Target, a membrane or secreted protein from Bacteroidota: MKTALSIILFLISMNSNSQVFQGKWTGTVSGNNGTLDSEMNLKYNTTKTKILGEMIVTNSGVKDFYTINTDVSQSSAKGTLKYKDGTVFNIEMTLSGGGLSQKIAYNNQVILQGTYQKGAPKPSTEAVKNDGLYRDPALVGHWTHHENYSSSGGFYGGSSSSIVLFADGRIGDGGSKSYVSGPNSSGSSSGSGNSTIDQVSASGARWFTKGNVFYWRVKVNGQTKDVANSKYFIKDSALLLTDIQTGKKMLYYKK

Starting binder, a 92-residue minibinder: MKFKVKLMEFSLDFDGDDDSPEAKKVLRKVLGDIFNQAILIILLSKEGNGDFDPDILKKVKKAYKRFFDDGNENKTAEELVKLFTTELNALL

In silico complex, binder last:
Amino acid sequence: MKTALSIILFLISMNSNSQVFQGKWTGTVSGNNGTLDSEMNLKYNTTKTKILGEMIVTNSGVKDFYTINTDVSQSSAKGTLKYKDGTVFNIEMTLSGGGLSQKIAYNNQVILQGTYQKGAPKPSTEAVKNDGLYRDPALVGHWTHHENYSSSGGFYGGSSSSIVLFADGRIGDGGSKSYVSGPNSSGSSSGSGNSTIDQVSASGARWFTKGNVFYWRVKVNGQTKDVANSKYFIKDSALLLTDIQTGKKMLYYKK
Amino acid sequence: MKFKVKLMEFSLDFDGDDDSPEAKKVLRKVLGDIFNQAILIILLSKEGNGDFDPDILKKVKKAYKRFFDDGNENKTAEELVKLFTTELNALL
């Protein structure tokens, strides 16, 4: 219903879809003697009955290369991992929850366990100085949405909520106020927004535009996702967002 | 009935005993607006270093479904405010 909810629904949908072995995987392998950085490059054979590839383990800057040759069944792949000296290990790989888990065995004993994410860079820290995204300058600003509710009998309510769109793509809470008022009732609520400045600075979420569409760029499990959130229309100091998933219209005025 | 609630940067102050269907309908809409804004702020605060935690996303979806359940239209104003507070506190 609101912008944040649309992102949640999209991200939940993404987590349930499109798990395949193919691609670059980054992660770590762990055993009794510690944890090492590891990456894999995996691809299906022509008949999609095998997963083939390379595993690269880094130990104190030294890279060791292994060859993966596995038979695939649904979300599992089992087979061999071969080192250049001819040593052969058993390897099992399993897709789960957008990630890949791995067990490596020698002489029927599991000696290493690995966990990987596809295309998983380091967590976002600061905004990229030049992320190459276009942002419609007309969207930059502090935008306030108002709702008013009334009933027969003189009971009223209303709310205002604000978002701040920064020129560098940061998204912030601009504060909120709410009230109810009736012959025998009153209530109010407020959120200042000021306390979220550090949260906005730490957030990796970024907005951008393509045509008349407002997007959020977010990360989930280290993977960048671009979410088409709303179609937008600006005239003077009014912004109309039409949520792409629900069709709900939200009218904002520039503060 | 008088309710005072403070959650994160929100303060909620309500004083009233009007439980007519019309008053409750307006109150539910206003609390819903506050709930949606609070959810946005919680998600931004939990994102940390720019990466969403899938577990918080699942909890938020569950809290949203419980708060906006149609069965809540029969709750009193006091019960609605307590539900609001309970679901948001569970996410913090």
């Amino acid at each position: 219903m609101k912008t944040a909810l649309s992102i949640i629904l999209f991200l939940i949908s993404m987590n349930s879809n499109s798990q395949v072995f193919q691609g670059k995987w980054t992660g770590t392998v762990s055993g009794n003697n510690g944890t090492l950085d590891s990456e894999m490059n995996l691809k299906y054979n022509t008949t999609k009955t095998k997963i083939l590839g390379e595993m690269i383990v880094t130990n104190s800057g030294v890279k060791d290369f292994y060859t993966i040759n596995t038979d695939v069944s649904q979300s599992s792949a089992k087979g061999t991992l071969k080192y250049k000296d001819g040593t052969v290990f058993n390897i099992e790989m399993t897709l789960s929850g957008g990630g890949l888990s791995q067990k490596i065995a020698y002489n029927n004993q599991v000696i290493l366990q690995g966990t990987y994410q596809k295309g998983a860079p380091k967590p976002s820290t600061e905004a990229v100085k030049n992320d190459g995204l276009y942002r419609d300058p007309a969207l930059v600003g502090h935008w306030t949405h108002h709702e008013n509710y009334s009933s027969s009998g003189g009971f009223y309510g209303g709310s205002s909520s604000s978002i701040v769109l920064f020129a560098d793509g940061r998204i912030g809470d601009g504060g909120s106020k709410s009230y109810v008022s009736g012959p025998n009732s009153s209530g109010s609520s407020s959120g200042s927004g000021n306390s979220t400045i550090d949260q906005v600075s730490a957030s990796g979420a970024r907005w951008f535009t393509k045509g008349n569409v407002f997007y959020w760029r977010v990360k989930v499990n280290g993977q960048t996702k671009d979410v088409a959130n709303s179609k937008y229309f600006i005239k003077d100091s009014a912004l109309l967002l039409t949520d792409i998933q629900t069709g709900k219209k939200m009218l904002y005025y520039k503060k | 009935m008088k309710f005072k609630v403070k959650l994160m940067e929100f303060s909620l102050d309500f004083d009233g005993d009007d439980d007519s269907p019309e008053a409750k309908k307006v109150l539910r809409k206003v609390l819903g607006d506050i709930f949606n804004q609070a959810i946005l702020i919680i998600l931004l605060s939990k994102e940390g270093n720019g990466d969403f935690d899938p577990d918080i996303l699942k909890k938020v979806k569950k809290a949203y479904k419980r708060f906006f359940d149609d069965g809540n239209e029969n709750k009193t104003a006091e019960e609605l405010v307590k539900l609001f507070t309970t679901e948001l506190n569970a996410l913090l």

The site is a face of target strands rich in serine and glycine. In the starting model, the binder's second strand pairs with the target's backbone along Ser186 to Ser190, while its first helix lies across target Tyr149, Phe155, Ser159 and Asp173. A binder loop reaches target Lys219 to Asn221, and both binder helices touch the target's hydrophobic N-terminal segment.

All structures here are models, so read every effect on binding as a prediction, not a measurement. Each variant is made from the baseline, the best design up to that point, and compared with it.

## Variant 1: positions 30, 34 and 47

In the binder's first helix, Val30 packs against target Tyr149, Gly157 and Val180, and Ile34 against target Ser178 and Ser189. The binder's loop residue Glu47 has no consistent partner. How does p.Val30Lys/p.Ile34Thr/p.Glu47Lys fare?

Prediction: It ranks far worse, and the baseline stays. The model cannot place this binder reliably. Putting charged and polar groups where nonpolar ones meet the sheet is a plausible cause, but no mutation can be blamed individually.

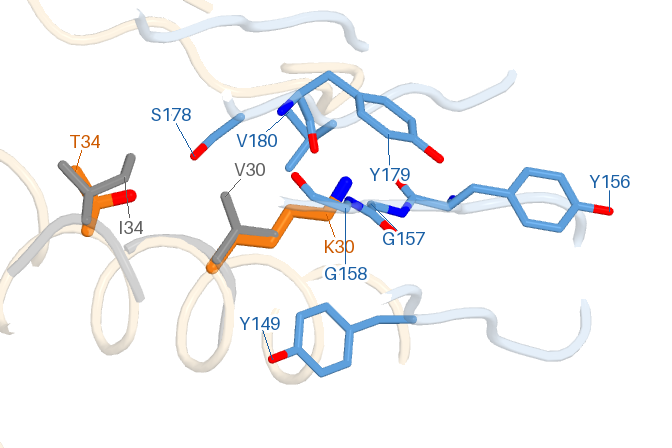
p.Val30Lys/p.Ile34Thr laid onto the earlier pose near target Tyr149, Ser178 and Val180, with old side chains gray, new ones orange and target residues blue. These views use one predicted model apiece and draw its polar contacts as dashes; the text counts only contacts that most of the models share.

## Variant 2: position 44

Binder Leu44, late in the first helix, only grazes target Ser203. What follows from shortening it with p.Leu44Ala?

Prediction: The mutation is computed to be strongly unfavorable and is dropped. No dependable pose emerges, which the faint original contact does not explain. Leucine's bulk may support the binder's own packing.

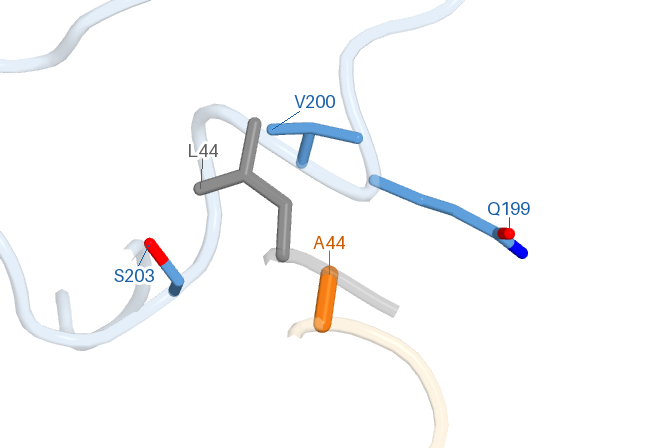
p.Leu44Ala beside target Gln199, Val200 and Ser203.

## Variant 3: positions 29, 47 and 51

Binder Lys29 rests on target Tyr149, and binder Glu47 lacks a steady contact. In the same loop, Asp51 lies against target Lys219 to Asn221 and hydrogen-bonds to the backbone of Asn221 and Gly222. What does p.Lys29Trp/p.Glu47Val/p.Asp51Gln do?

Prediction: Predicted affinity is lower, so the baseline holds. The placement is too uncertain to read new contacts. Disturbing Asp51's hydrogen bonds could contribute, as could either of the other mutations.

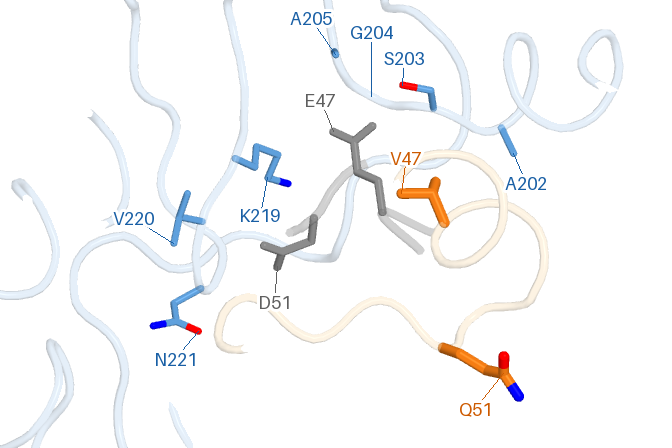
p.Glu47Val/p.Asp51Gln laid onto the earlier pose near target Ser203 and Lys219 to Asn221.

## Variant 4: position 47

Binder Glu47 carries a long, charged side chain with no regular target partner. What happens with p.Glu47Ser alone?

Prediction: This variant ranks better and becomes the baseline. Ser47 lightly brushes target Ala202, Ser203 and Gly204, while binder Phe14 and Asp18 gain contacts with target Ser185. A small polar residue may let the loop settle more easily, though such light contact is an incomplete explanation.

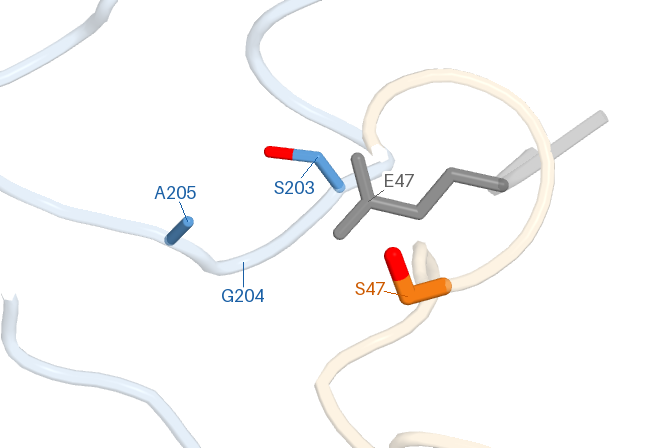
p.Glu47Ser beside target Ser203, Gly204 and Ala205.

## Variant 5: position 47 again

Binder Ser47 now skims target Ala202 to Gly204. How does a branched, nonpolar side chain compare, in p.Ser47Ile?

Prediction: The mutation is predicted to weaken binding, and serine stays. Ile47 makes only glancing contact with target Lys219. The pose shifts, and binder Asp18 loses hydrogen bonds to the backbone of target Asn184 and Ser185. With serine ranking above both glutamate and isoleucine, small size seems to suit this position.

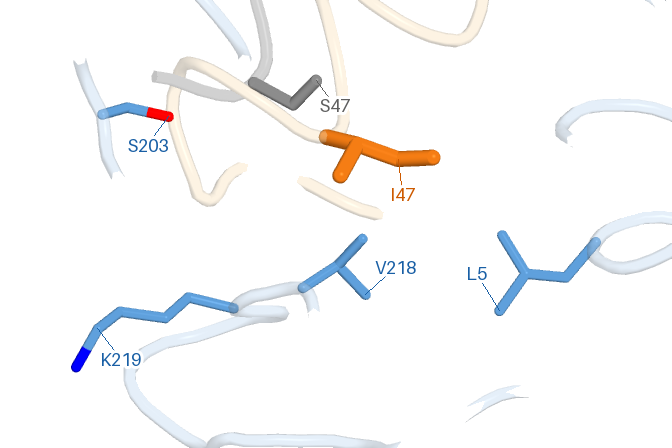
p.Ser47Ile with target Leu5, Ser203, Val218 and Lys219.

## Variant 6: position 52

The binder's loop residue Phe52 forms a backbone hydrogen bond with target Lys219. What is the effect of trading its ring for an acid, with p.Phe52Glu?

Prediction: The variant ranks worse and is set aside. Glu52 bonds to the backbone of target Asn221, the Lys219 link disappears and the pose moves. Binder Asp17 also loses its backbone bond to target Asn184. The ring may help hold the loop in a shape suited to pairing.

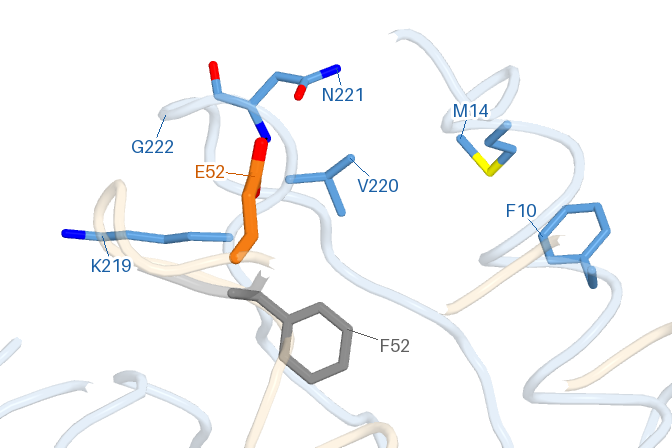
p.Phe52Glu with target Phe10, Met14 and Lys219 to Gly222.

## Variant 7: position 37

Gln37, in the binder's first helix, hydrogen-bonds to target Asp173 and the backbone of target Ser162. What does p.Gln37His bring?

Prediction: Predicted affinity is higher, and His37 joins Ser47 in the baseline. Histidine gives up the Ser162 bond but keeps the one to Asp173, and packs against target Ser161 and Ser176. Its flat ring probably covers these small residues well while still offering the acid a hydrogen bond.

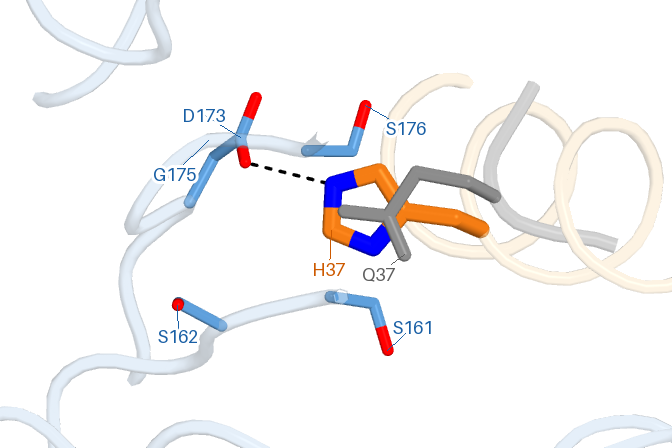
p.Gln37His among target Ser161, Ser162, Asp173 and Ser176.

## Variant 8: position 11

Ser11, on the binder's second strand, pairs through its backbone with target Ser190. How does p.Ser11Glu compare?

Prediction: It is computed to be unfavorable, so Ser11 remains. Glu11 preserves the pairing and adds a backbone hydrogen bond to target Ser189. Elsewhere, binder Phe52 leaves target Ala205 and binder Tyr64 leaves target Ile12. These contacts give no clear reason for the decline.

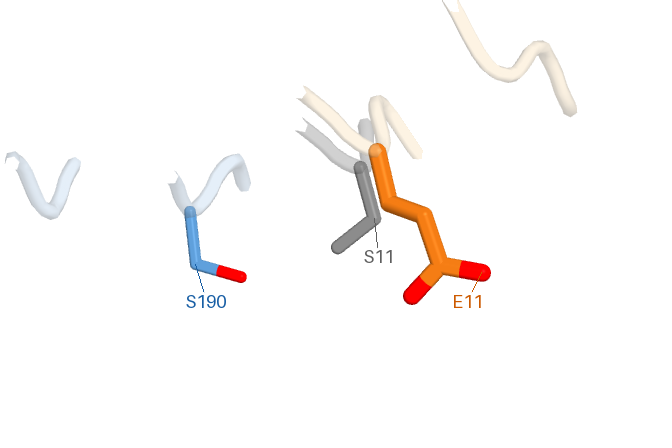
p.Ser11Glu opposite target Ser190.

## Variant 9: positions 44, 51 and 55

In the current baseline, binder Leu44 has a backbone hydrogen bond with target Ser203. Binder Asp51 lies against target Lys219 and bonds to the backbone of Gly222, while binder Asp55 has no lasting contact. What comes of p.Leu44Val/p.Asp51Arg/p.Asp55Ser?

Prediction: Binding is predicted to weaken sharply, and none of these mutations is kept. No reliable pose is found. Valine is smaller than leucine and less suited to a helix, and Arg51 could repel target Lys219, but their effects cannot be separated.

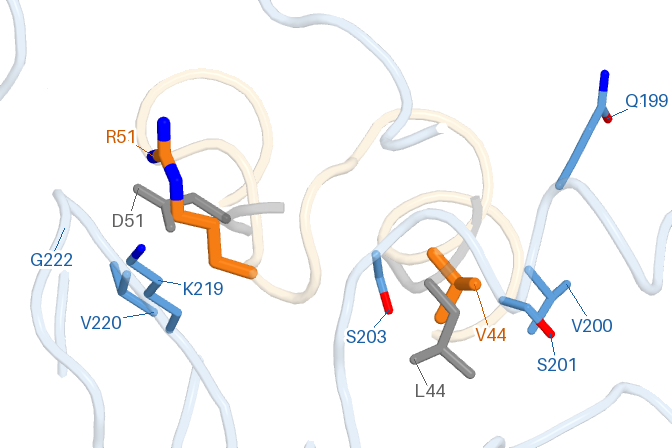
p.Leu44Val/p.Asp51Arg laid onto the earlier pose near target Ser203, Lys219 and Gly222.

## Variant 10: position 17

Asp17, in the loop after the binder's second strand, uses its backbone to hydrogen-bond with target Asn184 and Ser185. What does p.Asp17Leu change?

Prediction: The ranking is about the same, and the baseline is retained. Leu17 only brushes target Ser185, and binder Asp18 loses bonds to target Asn184. Meanwhile, binder Glu22 gains contacts with target Ser151, Ser152 and Phe155, which may offset the losses.

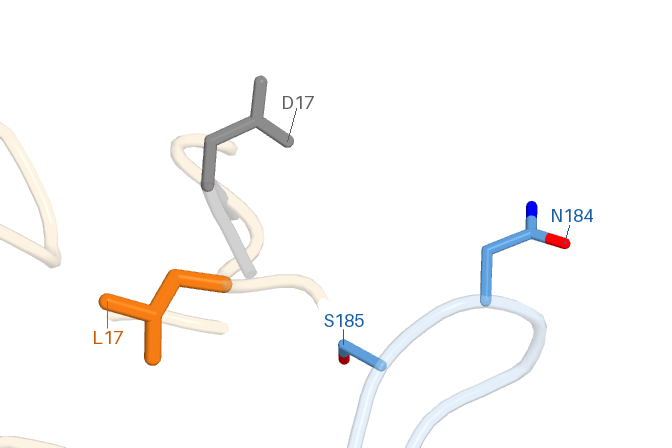
p.Asp17Leu beside target Asn184 and Ser185.

## Variant 11: position 26

Val26, in the binder's first helix, sits against target Tyr149, Phe155 and Tyr156. What does an extra carbon do, in p.Val26Ile?

Prediction: Predicted affinity is essentially unchanged, so Val26 stays. Ile26 keeps the aromatic contacts and also reaches target Ser150 and Ser151. The patch appears to accept either branched side chain, with no evident reward for wider contact.

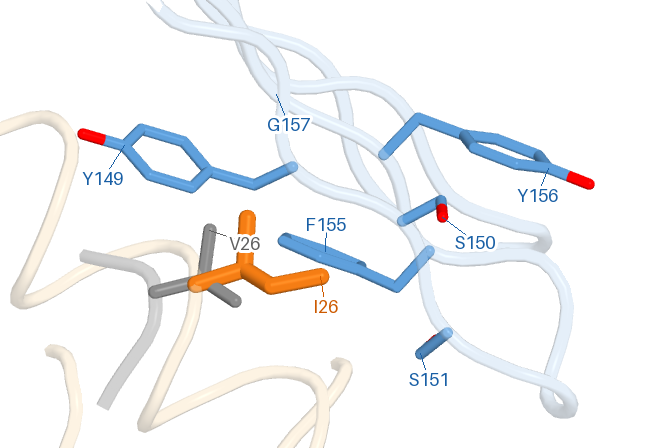
p.Val26Ile among target Tyr149, Ser150, Ser151, Phe155 and Tyr156.

## Variant 12: position 18

The binder's loop residue Asp18 packs against target Phe155, Asn184 and Ser185, and hydrogen-bonds to the side chains and backbone of Asn184 and Ser185. How does p.Asp18Gly fare?

Prediction: It ranks far worse and is discarded. Gly18 keeps no steady hold on the target, and binder Asp17 loses its backbone bond to target Asn184. The carboxylate likely anchors this loop, and glycine both removes that anchor and adds flexibility.

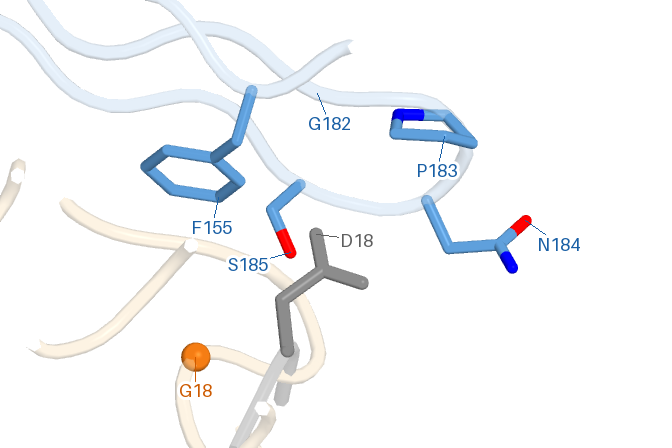
p.Asp18Gly near target Phe155 and Gly182 to Ser185.

## Variant 13: positions 13, 36 and 64

Binder Asp13 pairs through its backbone with target Ser188. Asn36, in the binder's first helix, touches target Ala4, and Tyr64, in the second, packs against target Ile8, Leu9 and Ile12. What results from p.Asp13Glu/p.Asn36Gln/p.Tyr64Arg?

Prediction: The combination is predicted to strengthen binding and becomes the baseline. The pose shifts, with Glu13 still paired to target Ser188. Gln36 hydrogen-bonds to target Asp243 and packs against Lys248 and Met250. Arg64 forms a salt bridge with target Asp243 and a hydrogen bond with Gln245, while binder Asp33 gains a salt bridge with target Lys248.

Exchanging contacts on the target's N-terminal segment for this complementary polar network may explain the gain, though no single mutation can take the credit.

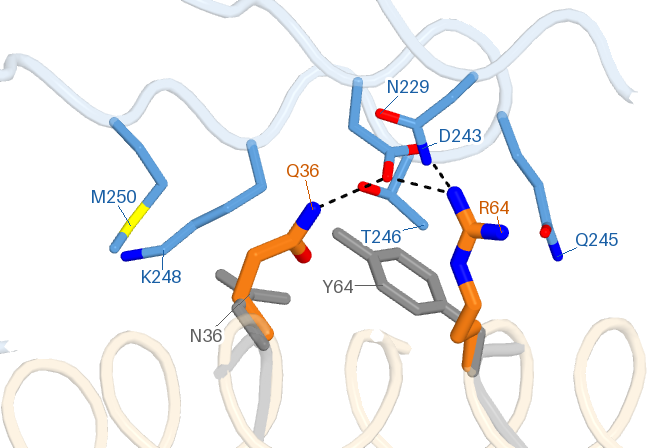
p.Asn36Gln/p.Tyr64Arg near target Asp243, Gln245, Lys248 and Met250, with the old binder laid onto the new pose.

## Variant 14: positions 29, 40 and 68

Binder Lys29 rests on target Tyr149, binder Leu40 on target Trp216, and binder Phe68 on target Thr246 and Lys248. What happens with p.Lys29Glu/p.Leu40Asn/p.Phe68Gln?

Prediction: Predicted affinity is much lower, and the baseline stands. Glu29 and Asn40 keep the old partners, but Gln68 touches only target Thr246, and binder Asp33 loses contact with target Met250. Polar amides probably make poor substitutes for nonpolar packing here, although the charge reversal at position 29 may also contribute.

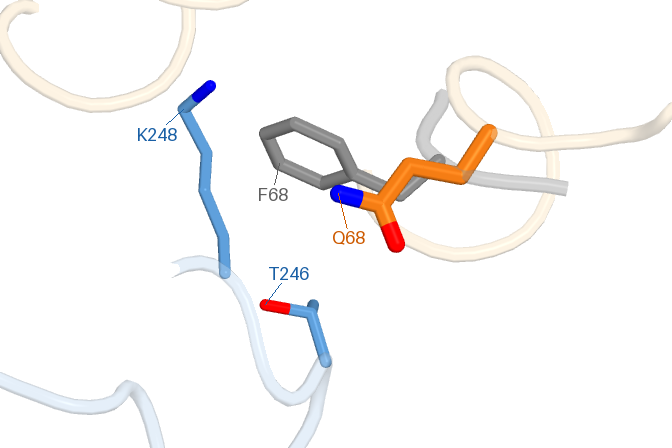
p.Phe68Gln beside target Thr246 and Lys248.

## What the target favors

The best design is variant 13, which carries p.Asp13Glu/p.Asn36Gln/p.Gln37His/p.Glu47Ser/p.Tyr64Arg. It ranks far better than the start, and its interface is modeled with confidence.

Final binder: MKFKVKLMEFSLEFDGDDDSPEAKKVLRKVLGDIFQHAILIILLSKSGNGDFDPDILKKVKKARKRFFDDGNENKTAEELVKLFTTELNALL

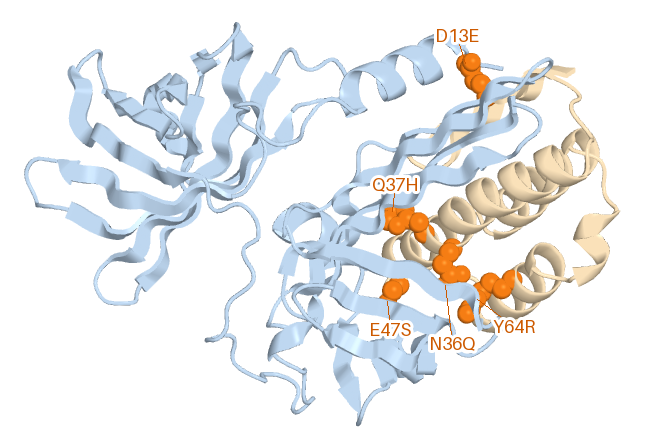
The whole final complex, with the target pale blue, the binder pale orange and side chains that differ from the start as orange spheres.

The predictions favor a binder strand that pairs with target Ser186 to Ser190 through positions 11, 13 and 15, followed by Asp18 hydrogen-bonding to target Asn184 and Ser185. Along the first helix, they favor valine or isoleucine at 26 against target Tyr149 and Phe155, and histidine at 37 against target Ser161 and Asp173. A small serine suits loop position 47.

Other preferences rest on combined mutations and are less certain. Binder Gln36 and Arg64 meet target Asp243, with binder Asp33 opposite target Lys248. Nonpolar side chains appear preferable at binder positions 30 and 34 over the sheet, at 40 against target Trp216, and at 68 against target Thr246 and Lys248.

In the binder, the predictions argue against removing the side chain of Asp18, shrinking Leu44, enlarging Ser47, placing glutamate at 11 or 52, and making several nonpolar packing residues polar at once.